Mutating a helical minibinder against a GTF2I repeat protein

The binder covered a mostly helical surface of the target, where exposed methionine and leucine side chains lay beside a stretch rich in lysine, with a loop at one edge. The target was general transcription factor II-I repeat domain-containing protein 1-like from Clupeocephala, possibly a single domain of it. All structures and changes in binding described here were computed, not measured.

Target sequence: MNDIKGRWSTLREDVKKQYVQEAAALKAHGQSQDLSPEMRDLKIKGHLKNLKLEVSKLEALGVETAILSFDTQKASLEVFETSSKKATVFLDSTDTVNNFALHFKASSSAATPTKEPISVLLKKVQDLFNQRYKEAGGTGRLPYLSILNNDDVTIRVAGLPIGLDLKKPSFYGRNQLEAILAAADQISFEISK

Starting binder: SIEEEIEILEEVLDVNYREQELLERQIAKASGAEKRKLEIELMQVNKEIDKYEDMLEVAEKKQ

The binder had two helices. From the first, Glu5, Ile8, Leu9 and Val12 covered the target's Leu35, Met39 and Leu42, while Val15, Asn16, Arg18 and Glu19 met the region around target Lys49. The second helix contributed Glu48 and Tyr52. Each mutant was made from, and compared with, the best binder so far, called the working design.

1. Y17L+E19F was predicted to weaken binding, and the mutant could not be placed reliably on the target. Binder Tyr17 had made no lasting contact, whereas Glu19, also in the first helix, had formed salt bridges with target Lys49 and Lys52. Phenylalanine cannot pair with a positive charge, making E19F the likelier cause, although it was not tested alone.

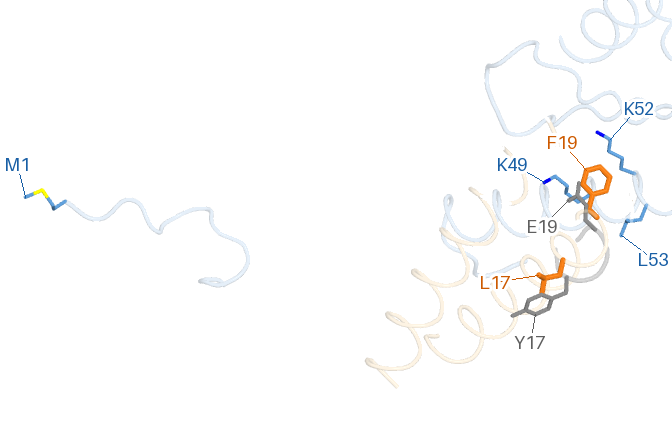
Y17L+E19F near target Lys49, Lys52 and Leu53, with old side chains in gray, new ones in orange and target residues in blue. Only one of the repeated predictions is pictured each time, with dashes for its possible hydrogen bonds; the text counts only contacts that most of the models share.

2. With V12L+V58R, the modelled interface improved. Leu12 rested on target Leu42 as the valine had, and Arg58 in the second helix stayed clear of the target. Binder Val15 gained contact with target Leu53, while binder Leu9 left Leu42. The longer leucine may have filled the hydrophobic patch better, but its share cannot be separated from that of Arg58. Both mutations entered the working design.

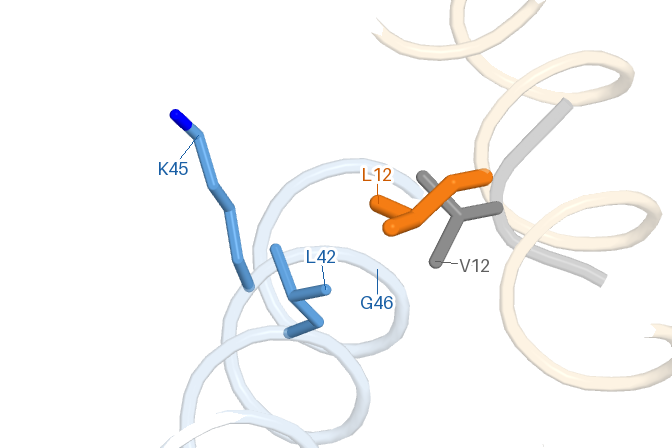
V12L beside target Leu42, Lys45 and Gly46.

3. E5D+E7Q was expected to enhance affinity. Near the start of the first helix, Asp5 kept the glutamate's charge and its contact with target Met39, using a shorter side chain. Gln7 removed a charge at a position that did not engage the target. The contacts offered no clear explanation for the gain. Both mutations were carried forward.

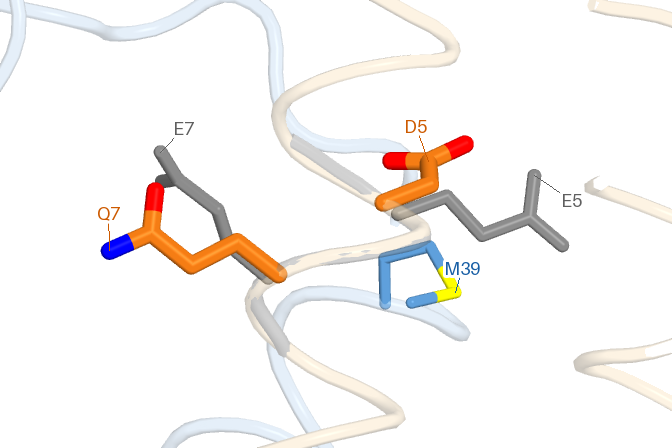
E5D+E7Q, with target Met39.

4. E41K+E48R was far inferior by the score and yielded no trustworthy binding mode. In the second helix of the working design, Glu41 had paired with target Lys52, and Glu48 with target Lys45 and Lys49. Reversing both charges probably turned attraction to this lysine cluster into repulsion.

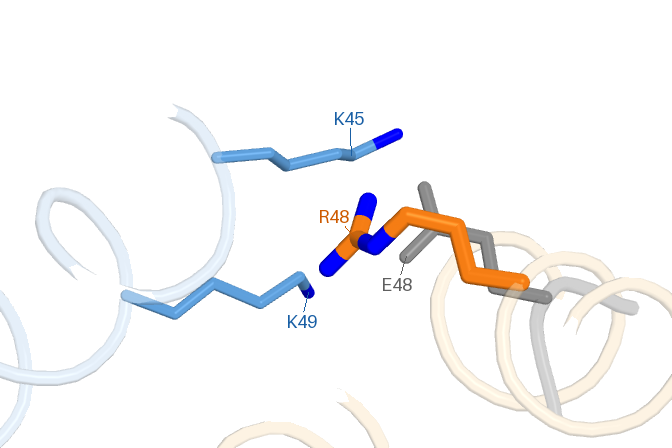
E48R near target Lys45 and Lys49, with the mutant laid onto the earlier design's pose.

5. For N16W+E19F, the predicted effect was strongly negative, and the binder's position became uncertain. Binder Asn16 had lain against target Lys49 and hydrogen-bonded to it, while Glu19 had paired with Lys49 and Lys52. Large aromatic rings may have crowded these lysines while depriving them of polar partners. Both mutants containing E19F had now lost ground, though each carried another change.

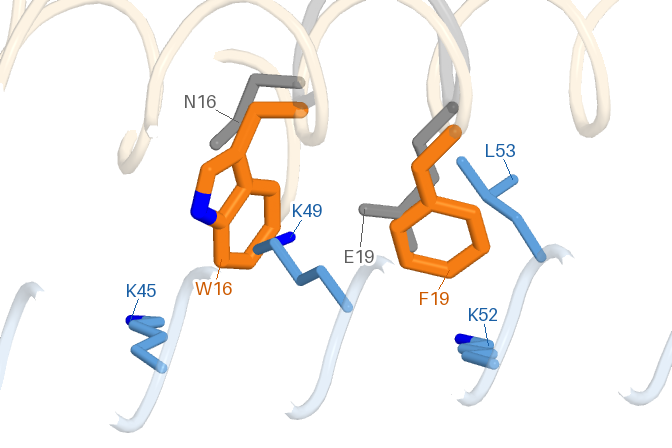
N16W+E19F near target Lys45, Lys49, Lys52 and Leu53, with the mutant laid onto the earlier design's pose.

6. N16T alone was predicted to strengthen binding greatly. Thr16 still lay against target Lys49 but lacked the asparagine's hydrogen bond. The binder shifted, and its Leu12 now reached Lys49 as well. A compact side chain may have let the helix settle against the lysine's hydrocarbon stem, which would also fit the result with bulky tryptophan. A hydrogen bond is thus not always worth preserving. Thr16 joined the working design.

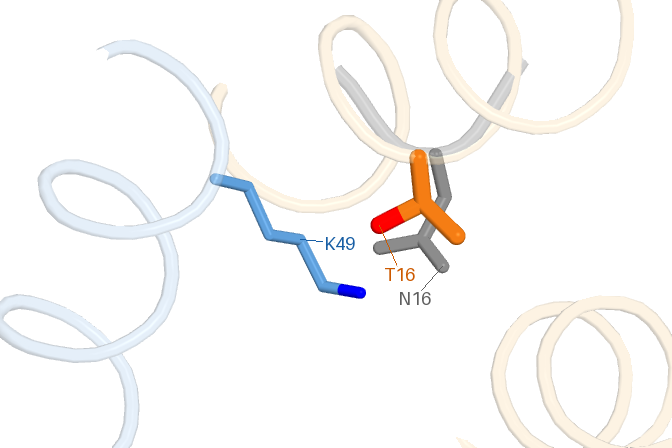
N16T beside target Lys49.

7. S31G+A59L left predicted affinity about the same. Neither position 31, in the binder's loop, nor position 59, in its second helix, engaged the target before or after. The binder shifted, with its Ile8 gaining target Leu35 and its Leu9 losing target Met39, an exchange that may have balanced out. The pair was not kept.

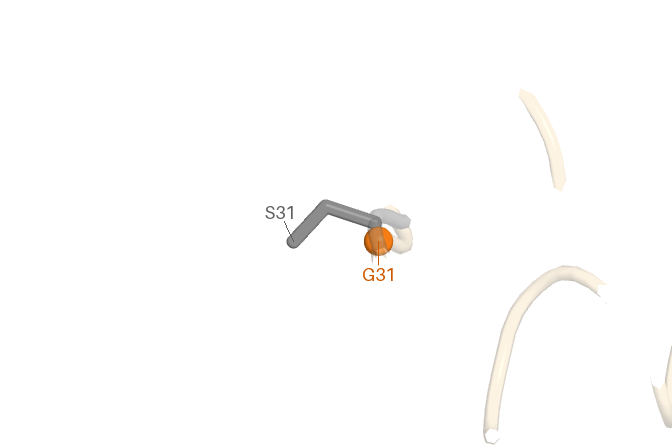
S31G, with no target residue close enough to be drawn.

8. The modelled interface deteriorated sharply with L9A. Binder Leu9 had packed against target Met39, and alanine made no lasting contact in its place. The binder moved, and its Thr16 lost touch with target Lys49. Since the previous mutant had lost the Met39 contact without penalty, leucine's bulk may also have served to support the binder's own fold or its seating.

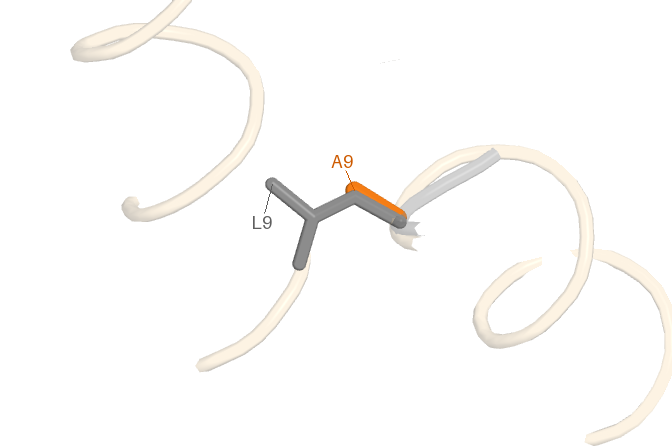
L9A, with the old binder laid onto the new pose and no target residue near enough to be drawn.

9. V15E was expected to reduce affinity substantially. Glu15, midway along the first helix, touched target Lys49 and Asn50 as valine had, but formed no salt bridge. The binder shifted, and its Glu41 parted from target Lys52. Even among lysines an added acid can be costly, here perhaps because a packing position shielded the charge from water without supplying a partner.

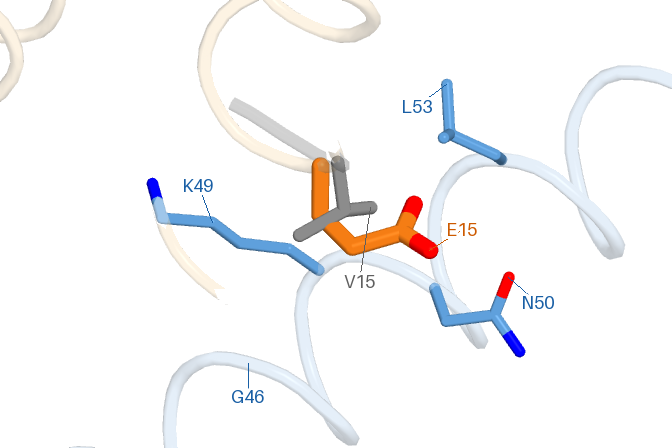
V15E among target Gly46, Lys49, Asn50 and Leu53.

10. E4R+E24K was roughly level with the working design by the score and was not adopted. Binder Glu4 had only grazed the target loop at Ser32, Asp34 and Leu35, whereas Arg4 lay against Leu35. Position 24 stayed out of the interface. The salt bridge between binder Glu41 and target Lys52 disappeared, suggesting that its loss alone did not explain the V15E result.

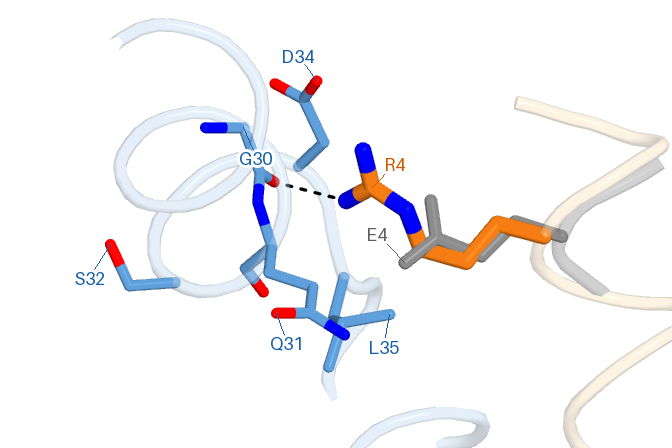
E4R by the target loop, including Ser32, Asp34 and Leu35.

11. V15Y+M55S was predicted to weaken binding severely. The binder adopted a different pose, in which Tyr15 met target Leu42, Lys45 and Lys49, where valine had met Lys49 and Asn50. In the second helix, Ser55 lost the methionine's contact with Leu42. An oversized ring, the loss of hydrophobic cover, or both could have been responsible.

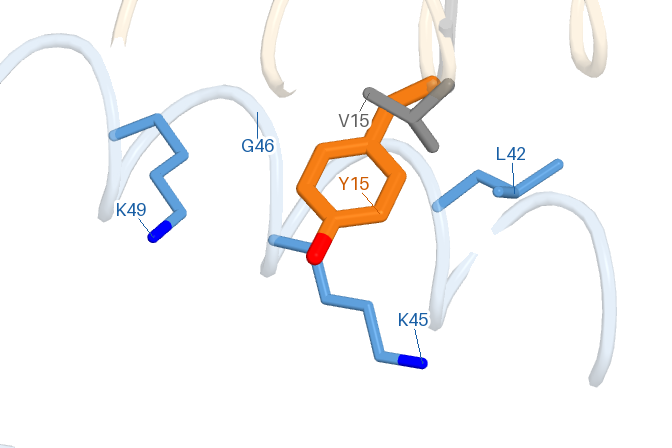
V15Y near target Leu42, Lys45, Gly46 and Lys49, with the old binder laid onto the new pose.

12. The predicted effect of E4R alone was neutral. Arg4 again reached from the binder's edge to target Leu35, and this time the Glu41 salt bridge survived. Even without that loss to offset it, the new loop contact apparently added little, so Glu4 remained.

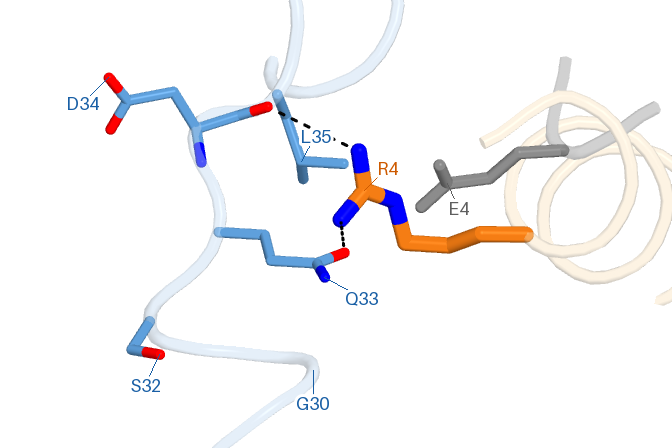
E4R with target Gly30, Ser32, Gln33, Asp34 and Leu35.

13. With Y52F, the modelled interface neither improved nor deteriorated appreciably. Removing the hydroxyl of binder Tyr52 abolished its hydrogen bond to target Lys45, and the remaining ring only brushed Leu42 and Lys45. Binder Ile8 gained contact with target Leu35. The hydrogen bond seemed dispensable, perhaps because water can replace such a partner, but with no gain the tyrosine stayed.

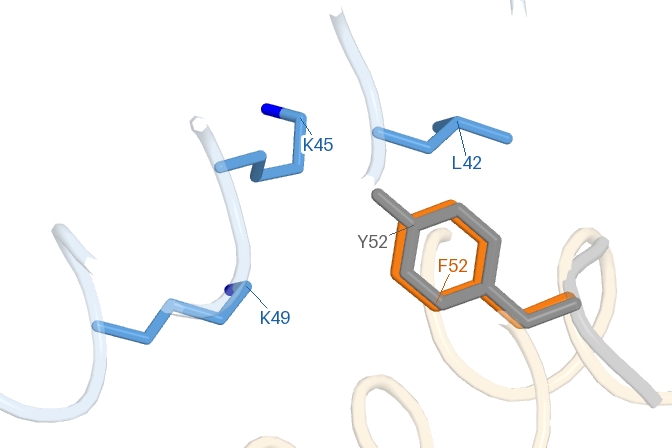
Y52F near target Leu42, Lys45 and Lys49.

14. I8V was expected to leave affinity essentially unchanged. Val8 kept the isoleucine's contacts with target Met39, Leu42 and Lys43 and added Leu35. Binder Val15 gained target Gly46, while binder Thr16 lost target Lys49. Either branched hydrophobic residue appeared to suit this pocket, and Ile8 was retained.

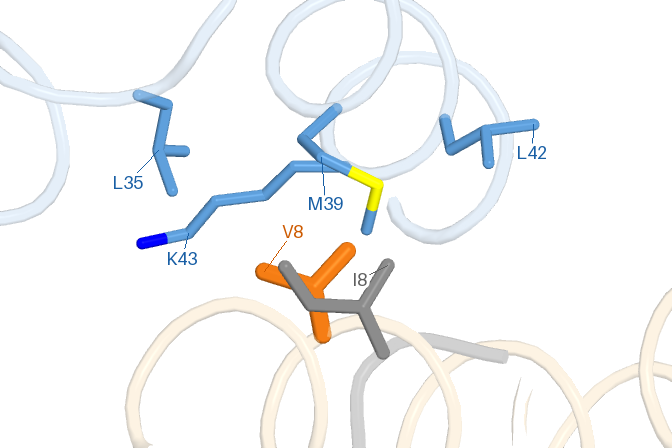
I8V among target Leu35, Met39, Leu42 and Lys43.

15. D5W+R18Y proved much inferior by the score. Trp5 spread over target Glu38, Met39 and Leu42, where aspartate had touched only Met39. Tyr18 kept the arginine's contact with target Leu53 but not its hydrogen bond to Asn50. The binder shifted, pulling its Leu9 off Met39 and its Met55 off Leu42. The tryptophan may have displaced better packing than it supplied, though the change at position 18 could also have mattered.

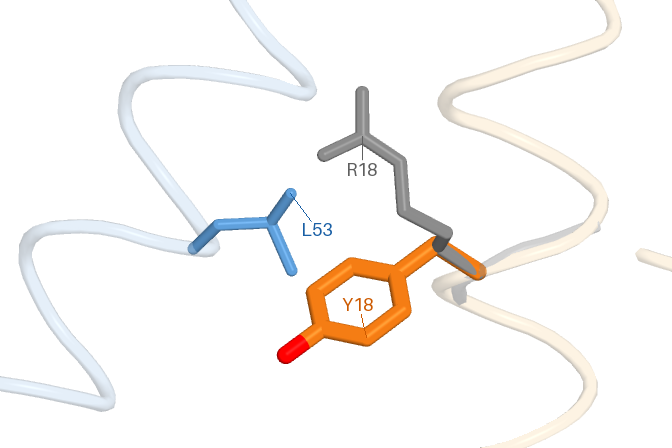
R18Y beside target Leu53, with the old binder laid onto the new pose.

16. E4Y made no real difference to predicted binding. Unlike the loosely engaged glutamate, binder Tyr4 packed against target Leu35 and hydrogen-bonded to target Lys43. These contacts lay at the rim of the site, where exposure to water may have limited their value. The mutation was not kept.

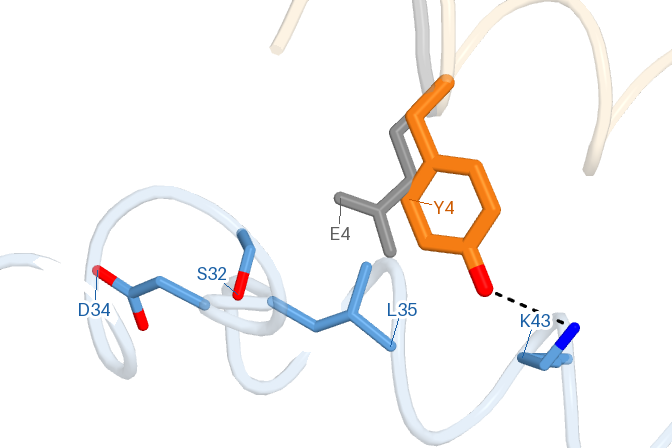
E4Y near target Ser32, Asp34, Leu35 and Lys43.

17. For E4D, the predicted effect was negligible. The shorter acid touched target Gln31, where glutamate had skimmed the neighboring loop residues. Acidic, basic and aromatic side chains had all fared alike at binder position 4, suggesting that it contributed little. The working design stayed as it was.

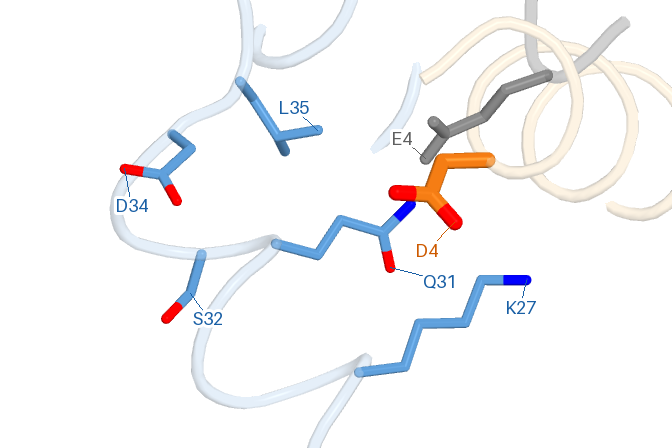
E4D near target Lys27, Gln31, Ser32, Asp34 and Leu35.

The best design overall was the one reached with mutant 6, carrying E5D+E7Q+V12L+N16T+V58R. It was far superior to the starting binder by the score, and its interface was modelled with confidence.

Final binder: SIEEDIQILEELLDVTYREQELLERQIAKASGAEKRKLEIELMQVNKEIDKYEDMLERAEKKQ

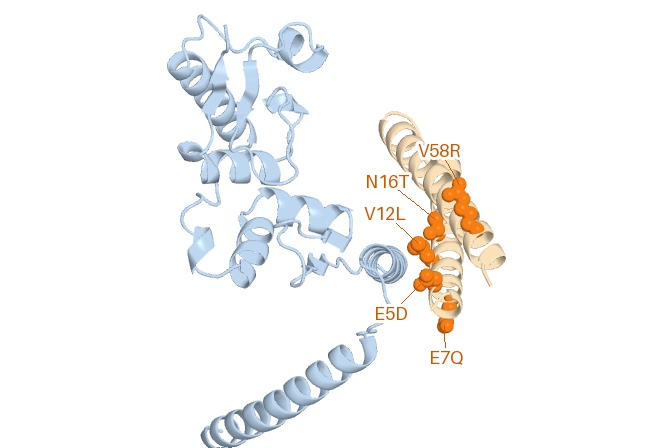
The final complex, with the target in pale blue, the binder in pale orange and the side chains that differ from the start as orange spheres.

The predictions favored hydrophobic cover for the target's Met39 and Leu42, supplied by isoleucine or valine at binder position 8, leucines at 9 and 12, and methionine at 55. Against target Lys49 they favored compact side chains, Val15 and Thr16, with threonine the only gain traced to a single mutation. Around these, they favored keeping binder Glu19, Glu41 and Glu48 opposite the target's Lys45, Lys49 and Lys52, and Arg18 by target Asn50 and Leu53, although these residues were changed only in paired mutations. Binder position 4 was permissive, and position 52 accepted tyrosine or phenylalanine.

The predictions argued against shrinking binder Leu9 to alanine or placing an acid at position 15. With less certainty about the individual mutations, they also disfavored positive charges facing the lysine cluster and large aromatic residues at binder positions 5, 15, 16, 18 and 19.